# Editing a nanobody against BMA-CEH-33

Our target is BMA-CEH-33, isoform a, from Rhabditida.

Target sequence: MEQQYQLSIQPESTFDSDQVACVCEVLHQSGDIDRLAEFIWAIPNREDLRRNESVLKAQAFICFHRQNFKELYRILETNQFSPENHAELQDLWLKAHYSEVIINLS

Starting nanobody, numbered sequentially along its chain: QVQLQESGGGLVQAGGSLRLSCAASGSTSGIAVMGWYRQAPGKQRELVAHSLISGRTNYADSVKGRFTISRDNAKNTVYLQMNSLKPEDTAVYYCNARVRTSEFDLEDYWGQGTQVTVSS

A model of the two together, with the target as the first chain:
Amino acid sequence: MEQQYQLSIQPESTFDSDQVACVCEVLHQSGDIDRLAEFIWAIPNREDLRRNESVLKAQAFICFHRQNFKELYRILETNQFSPENHAELQDLWLKAHYSEVIINLS
Amino acid sequence: QVQLQESGGGLVQAGGSLRLSCAASGSTSGIAVMGWYRQAPGKQRELVAHSLISGRTNYADSVKGRFTISRDNAKNTVYLQMNSLKPEDTAVYYCNARVRTSEFDLEDYWGQGTQVTVSS
Repeated sequence: MEQQYQLSIQPESTFDSDQVACVCEVLHQSGDIDRLAEFIWAIPNREDLRRNESVLKAQAFICFHRQNFKELYRILETNQFSPENHAELQDLWLKAHYSEVIINLS
Repeated sequence: QVQLQESGGGLVQAGGSLRLSCAASGSTSGIAVMGWYRQAPGKQRELVAHSLISGRTNYADSVKGRFTISRDNAKNTVYLQMNSLKPEDTAVYYCNARVRTSEFDLEDYWGQGTQVTVSS
């Protein structure tokens, strides 16, 4: 079985980190959550892309819209984000908690 | 577990065409992306084309207009039609399937590779 060698020779992609961020931001603003998720699934398993703030922010928004709040909290709590994203992500975090309360009052 | 079986490679003259096929078997319900990569001697493996379950496709700039990827979801098979082949297209072509293990965790599966050689 191939062990760790696959990690060291992960497929190179035509995806540039800035291009990925740009596409994520455009797709997020379009509101098409399914298309955004599909794009994220196509991103290679490269560490710089997996740590990209726009990708992580997009994942959190997808989680919110799909009511996967556990995963949303994990993403926000286990990653560091630049200050320019803090207000938006804090708002998302608050909305998620509020939504959870509403759902639980069914 | 997903197994990928490639076919269709070979030797072809410049300007010629080849059609690669890759059939996926096993636990195929989670396949989100299928595609083709290639690796020439002394170079890193690069994306050639991939197809999403929605039908959306992406191509490397070097193959746009010459290569066409298609996907038969019922057969879990992806095809790469390669036209106007150039010696620069000579490489081992690998089928790739990306399978979701959770919402954003995906596992990559690879075929054994098929050699495409384009002679001048």

Every structure and every effect on binding here is a computer prediction, with nothing measured in the lab.

## 1. Leu106Ala

We begin in the binder's CDR3 with Leu106Ala, which is expected to enhance affinity. The leucine rests against target Trp41, and its backbone hydrogen-bonds to target Asn45. Alanine gives up the tryptophan contact but keeps the bond.

Elsewhere, binder Leu47 gains a backbone hydrogen bond to target Thr14, and binder Arg98 settles against target Ala42, though it also nears the like-charged Arg50. Perhaps the smaller side chain lets the nanobody seat itself better. This variant becomes our baseline, the design we edit and compare against.

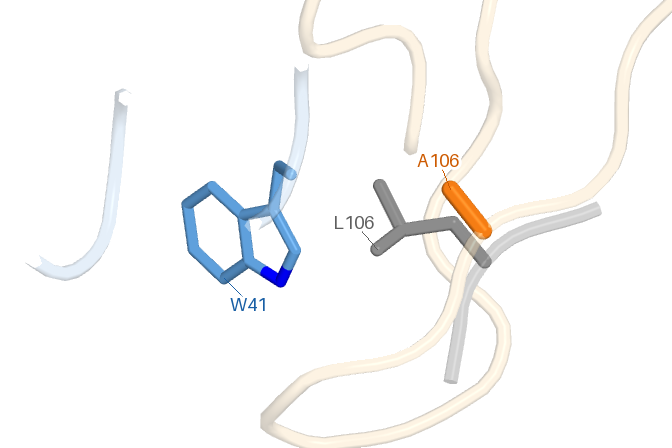
Leu106Ala beside target Trp41, with the old side chain in gray, the new one in orange and target residues in blue. In every panel, a dashed line is a polar contact in that particular model; some don't hold up in repeat predictions, and the text doesn't count them.

## 2. Val33Phe

With Val33Phe, in CDR1, predicted affinity falls sharply. Valine sits against target Ala42, a compact pairing of small hydrophobic groups. With phenylalanine, the complex can no longer be modelled reliably, so we have no new contacts to inspect. A reasonable guess is that the ring needs more room than this spot offers. We keep the valine.

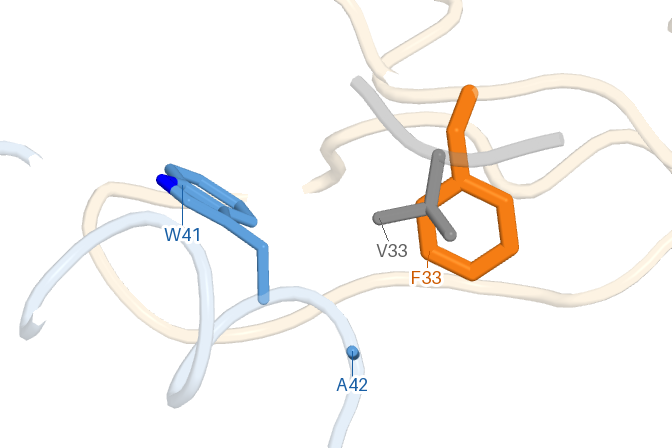
Val33Phe near target Trp41 and Ala42.

## 3. Phe104Leu

Back in CDR3, Phe104Leu is expected to be a stronger binder. The phenylalanine lies against Ile40, Gln59, Ile62 and Cys63 on the target's helices, and its backbone hydrogen-bonds to target Arg50. Leucine keeps all of this except Ile40.

Now look at the rest of the binder. Ile53 gains a backbone hydrogen bond to target Glu38 and touches Trp41, and Ser102 gains a backbone hydrogen bond to that same tryptophan. Binder Glu103 does lose its salt bridge to target Arg66. The smaller leucine may let the loops sit more snugly, and it joins Ala106 in the baseline.

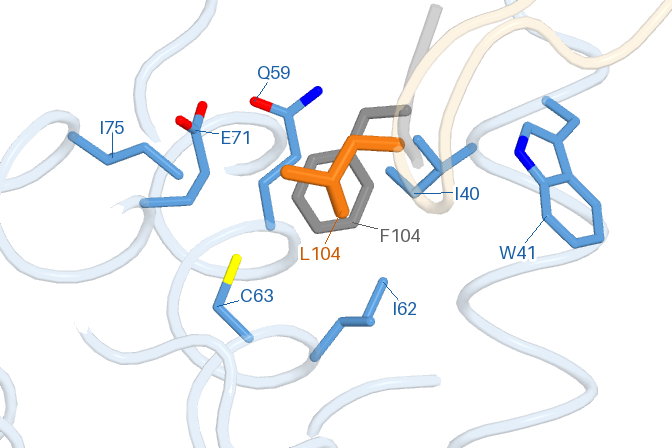
Phe104Leu among target Ile40, Gln59, Ile62 and Cys63.

## 4. Leu104Pro

At the same position, Leu104Pro is expected to reduce affinity greatly. Leucine offers both a hydrophobic side chain for target Gln59, Ile62 and Cys63 and a backbone bond to Arg50. The proline variant yields no trustworthy structure. Proline has a shorter reach, lacks a backbone NH and constrains the loop, and any of these could upset the arrangement. Leucine stays.

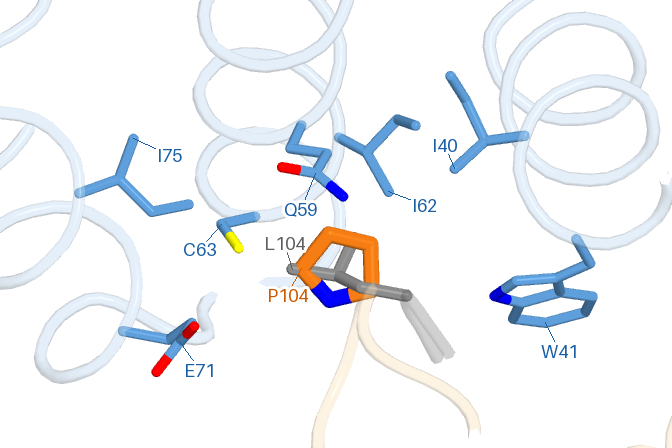
Leu104Pro with target Gln59, Ile62, Cys63 and their neighbors.

## 5. Ala32Met

Ala32Met, in CDR1, is expected to be a much weaker binder. Both alanine and methionine touch target Trp41, so we need to look at the surroundings. Binder Ile53 and Ser102 lose their contacts with that tryptophan, and binder Leu47 leaves target Phe15, while binder Leu104 picks up target Glu71. The longer side chain seems to crowd other residues away from Trp41, and we stay with alanine.

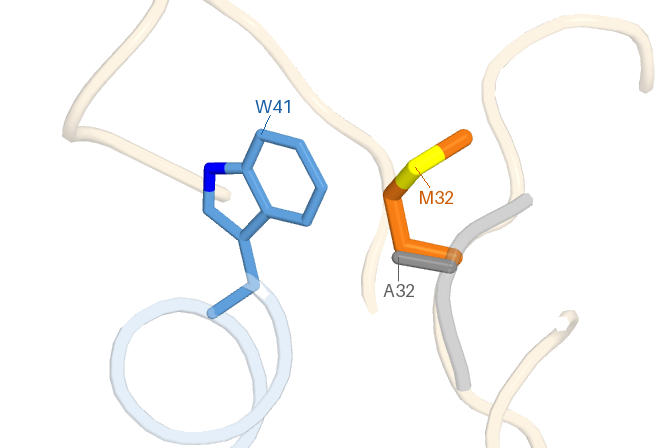
Ala32Met next to target Trp41.

## 6. Ser54Tyr

Moving to CDR2, we try Ser54Tyr, and predicted affinity falls. Serine hydrogen-bonds to target Glu38 through both its backbone and its hydroxyl. Tyrosine keeps the backbone bond and lays its ring against target Asp34 and Glu38, but the side-chain bond disappears, as does the salt bridge from binder Arg56 to Glu38.

Binder Ile53, Arg98 and Leu104 add some packing. Apparently that does not make up for the polar interactions lost around the glutamate, so the baseline stands.

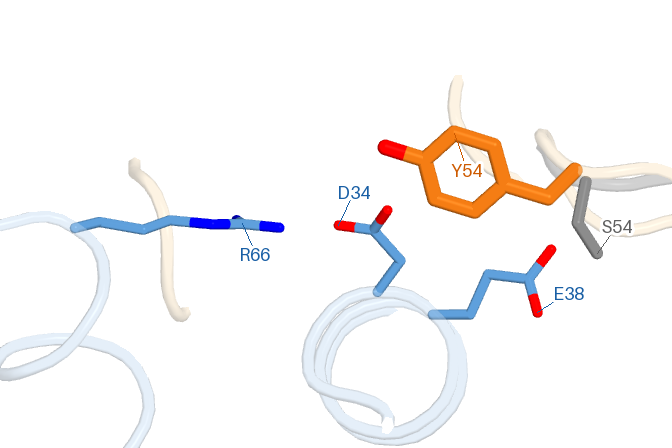
Ser54Tyr near target Asp34, Glu38 and Arg66, with the old binder laid onto the new pose.

## 7. Leu52Pro

Also in CDR2, Leu52Pro brings a large fall in predicted affinity. The leucine leans on target Glu38, just ahead of binder Ile53 and Ser54, whose backbones bond to the same residue. With proline, the binding mode is too uncertain to read. It may both remove the packing and distort this stretch of backbone. We leave the edit behind.

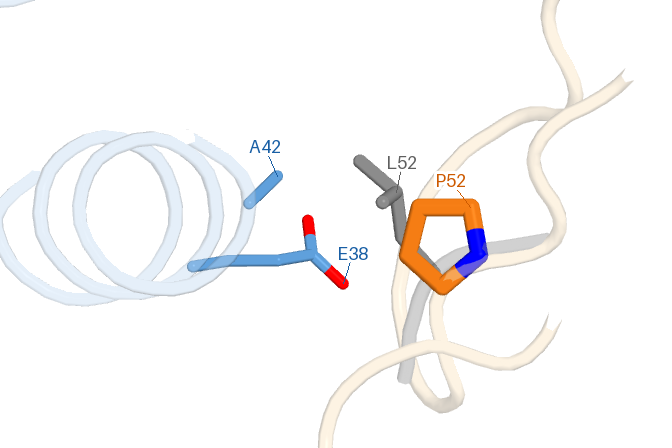
Leu52Pro near target Glu38 and Ala42, with the variant laid onto the earlier design's pose.

## 8. Tyr59Leu

Tyr59Leu, at the far end of CDR2, is expected to enhance affinity. Neither tyrosine nor leucine makes a lasting contact with the target, so the differences lie elsewhere. Binder Arg45, in the framework, gains a backbone hydrogen bond to target Ser13. Binder Leu104 gains one to target Gln59 and also reaches Glu71.

The effect is presumably indirect, and the contacts do not tell us how it arises. Our baseline now carries Leu106Ala+Phe104Leu+Tyr59Leu.

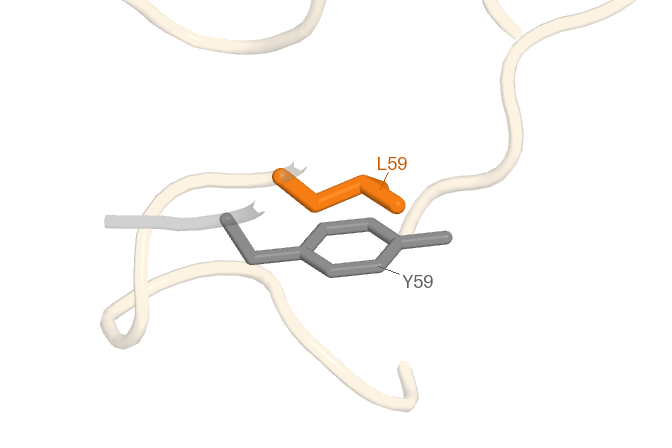
Tyr59Leu, with no target residue close enough to be drawn.

## 9. Leu104Phe

Leu104Phe restores the original CDR3 residue in this new setting, and it is expected to be a weaker binder. The ring regains target Ile40, and binder Glu103 recovers its salt bridge to target Arg66. However, position 104 loses its Glu71 contact and its backbone bond to Gln59, and the backbone bonds from binder Ile53 to target Glu38 and from Ser102 to Trp41 go too.

This largely mirrors variant 3, supporting the idea that leucine lets the other loop residues engage. We keep it.

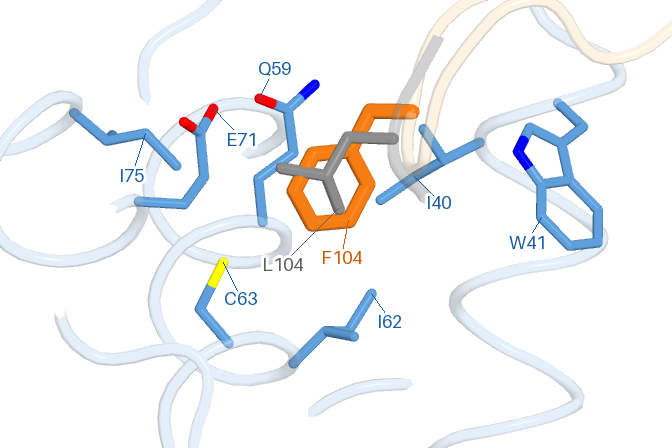
Leu104Phe among target Ile40, Gln59, Ile62, Cys63 and Glu71.

## 10. Ser54Asn

Predicted affinity drops steeply with Ser54Asn. Serine holds target Glu38 by backbone and side chain, whereas the asparagine variant cannot be placed on the target with any certainty. Asparagine can donate hydrogen bonds too, but it is larger and presents them differently. Together with the tyrosine result, this suggests that the site suits the short reach of serine, which remains in the baseline.

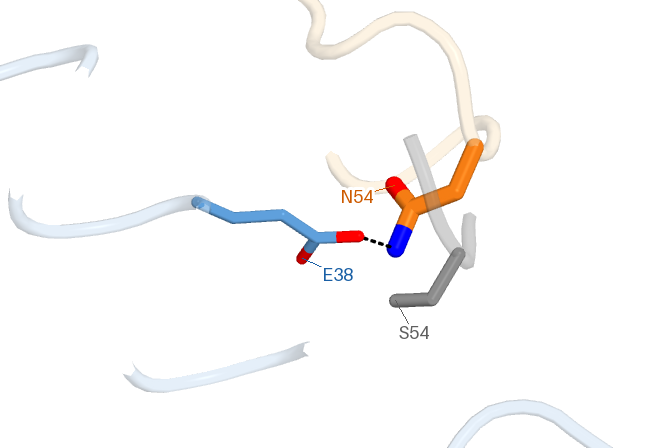
Ser54Asn beside target Glu38.

## 11. Leu52Ser

Leu52Ser is expected to reduce affinity. Like leucine, serine touches target Glu38, and it even adds a hydrogen bond. But binder Ile53 loses its backbone bond to that glutamate, and farther away, so do binder Arg45 to target Ser13 and Leu104 to Gln59. Binder Tyr37 meets target Phe15, while binder Asp108 comes close to the like-charged target Glu12.

Since proline also fares worse here, leucine's bulk may help hold CDR2 in position. We retain it.

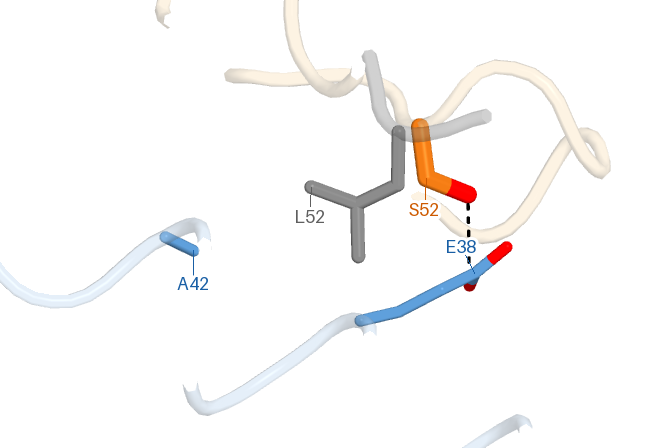
Leu52Ser near target Glu38 and Ala42.

## 12. Glu103Trp

In CDR3, Glu103Trp is expected to be a far weaker binder. The glutamate hydrogen-bonds to target Asn68 through its side chain and to Trp41 through its backbone. With tryptophan we get no dependable model of the complex. A bulky aromatic group is probably a poor substitute for a carboxylate beside target Asn68 and Arg66, and the baseline is unchanged.

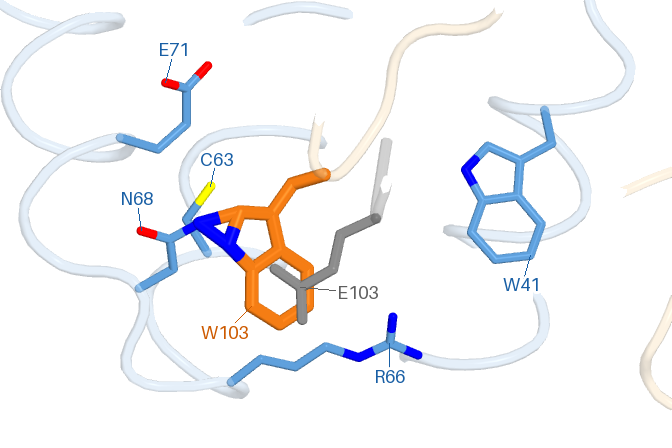
Glu103Trp near target Trp41, Arg66, Asn68 and Glu71.

## 13. Asp105Gln

Two residues along, Asp105Gln lowers predicted affinity. Aspartate forms a salt bridge with target Arg50, while the neutral glutamine only grazes Arg50 and Trp41. Next door, binder Leu104 loses its backbone bonds to target Arg50 and Gln59, and binder Arg45 loses its bond to target Ser13. The charge pair appears to steady this part of CDR3, so aspartate stays.

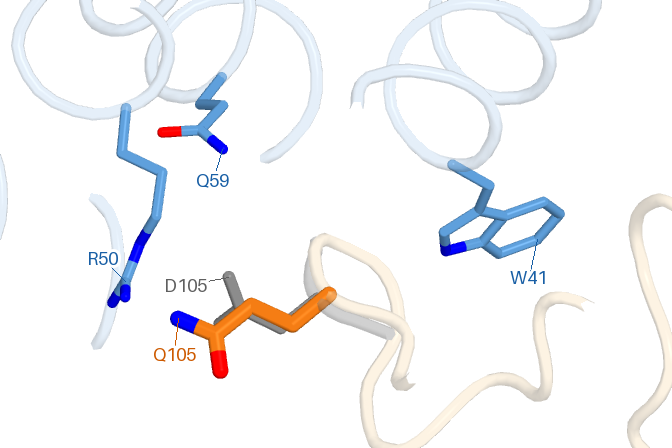
Asp105Gln with target Trp41, Arg50 and Gln59.

## 14. Arg100Leu

Arg100Leu, again in CDR3, is expected to reduce affinity severely. The arginine lies against target Trp41, and the leucine variant gives no credible bound structure. You might think a tryptophan would welcome a hydrophobic neighbor, but arginine's long chain and flat, charged tip can also suit an aromatic ring. That reach or charge may be what leucine lacks. We keep the arginine.

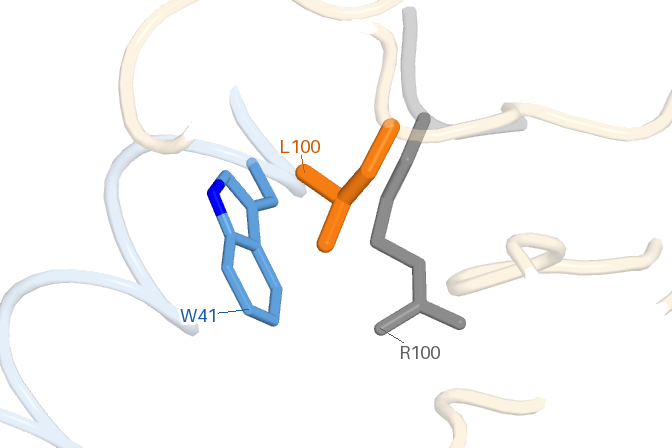
Arg100Leu beside target Trp41.

## 15. Arg56Lys

With Arg56Lys, in CDR2, we expect a weaker binder. Arginine forms a salt bridge with target Glu38 and rests against target Arg35 despite their shared charge. Lysine loses the bridge and the packing, yet remains near that positive charge. The backbone bonds from binder Arg45 to target Ser13 and from Leu104 to Gln59 also go, although binder Tyr37 gains target Phe15.

Charge alone seems insufficient here, and arginine's broad guanidinium group probably matters. The edit is not carried forward.

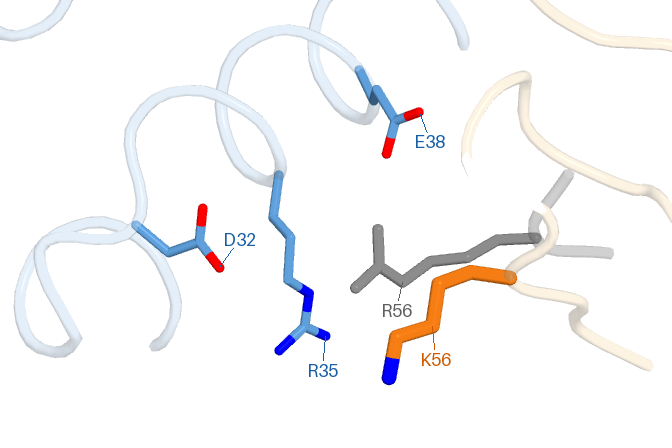
Arg56Lys near target Asp32, Arg35 and Glu38.

## 16. Asp108His

Asp108His, late in CDR3, makes predicted affinity fall a long way. The aspartate hydrogen-bonds to target Asn45 in the starting design, but only brushes it in the baseline. With histidine, no binding mode emerges that we can rely on. So light a contact does not explain so large an effect, though the aspartate might help shape the loop itself. It stays in place.

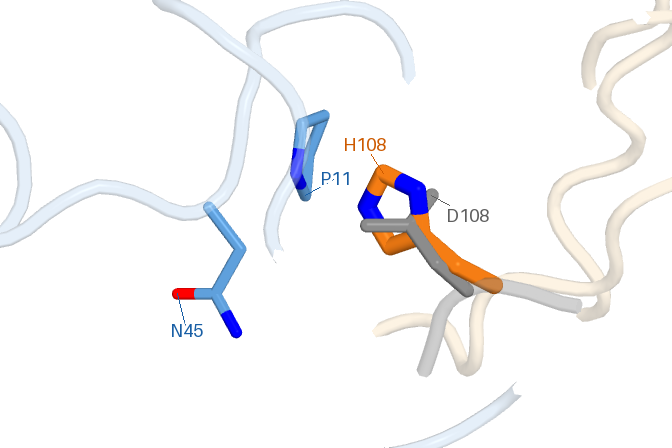
Asp108His near target Pro11 and Asn45.

## 17. Leu104Met

Leu104Met is expected to reduce affinity markedly. Methionine keeps the backbone bonds to target Arg50 and Gln59 and still touches Gln59, Cys63 and Glu71. It loses target Ile62, and binder Ile53 loses its backbone bond to target Glu38.

These modest changes only partly account for the size of the drop. Alongside phenylalanine and proline, the result suggests that leucine's particular branched shape matters more than hydrophobicity alone. The baseline holds.

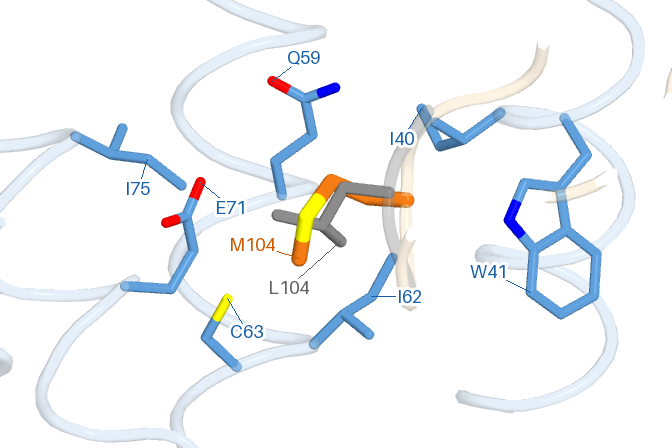
Leu104Met among target Gln59, Ile62, Cys63 and Glu71.

## 18. Ala32Leu

Returning to CDR1, Ala32Leu is expected to be a much weaker binder. Alanine fits against target Trp41, while leucine leaves the placement of the nanobody unresolved. Both a flexible methionine and a branched leucine now do badly here, which points to limited space beside the tryptophan. We keep alanine.

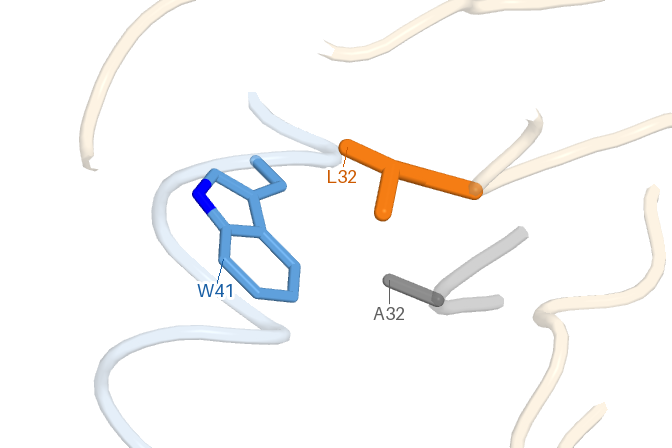
Ala32Leu next to target Trp41.

## What this target wants from a binder

The best design overall is variant 8, carrying Leu106Ala+Phe104Leu+Tyr59Leu. It is expected to be a much stronger binder than the starting nanobody, and its interface is modelled with confidence.

Final sequence: QVQLQESGGGLVQAGGSLRLSCAASGSTSGIAVMGWYRQAPGKQRELVAHSLISGRTNLADSVKGRFTISRDNAKNTVYLQMNSLKPEDTAVYYCNARVRTSELDAEDYWGQGTQVTVSS

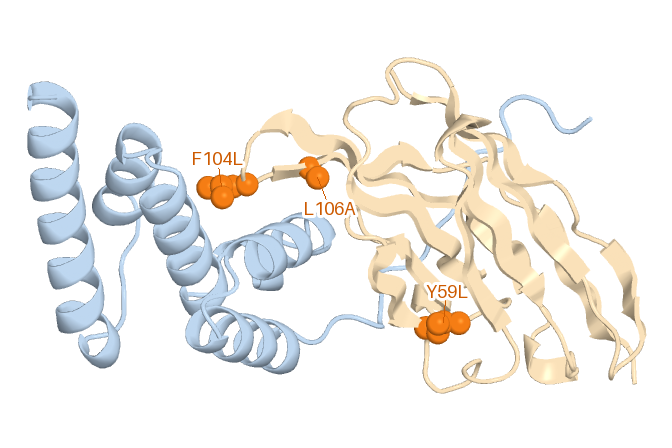
The whole final complex, with the target in pale blue, the binder in pale orange and the side chains that differ from the start as orange spheres.

So what do the predictions favor? Around target Trp41 and Ala42, they favor small side chains at binder positions 32, 33 and 106, with Arg100 lying against the tryptophan and Arg98 bonding to the nearby target backbone and Asn45. At target Glu38, they favor Leu52 for packing, Ser54 for short-range hydrogen bonding and Arg56 for a salt bridge.

In the patch formed by target Gln59, Ile62, Cys63 and Glu71, leucine is the best residue tried at binder position 104. It is flanked by acids, with Glu103 facing target Asn68 and Asp105 paired with target Arg50. Binder Asp108 and Leu59 are favored too, for reasons the contacts leave open. The framework, including Gln39, Arg45 and Leu47, holds the target's loop from Ile9 to Phe15, though no edit tests it directly.

The predictions argue against extra bulk at positions 32, 33 and 54, proline at 52 or 104, and replacing the charged residues we tested, even arginine with lysine. Above all, they favor side chains that fit while leaving their neighbors' hydrogen bonds intact.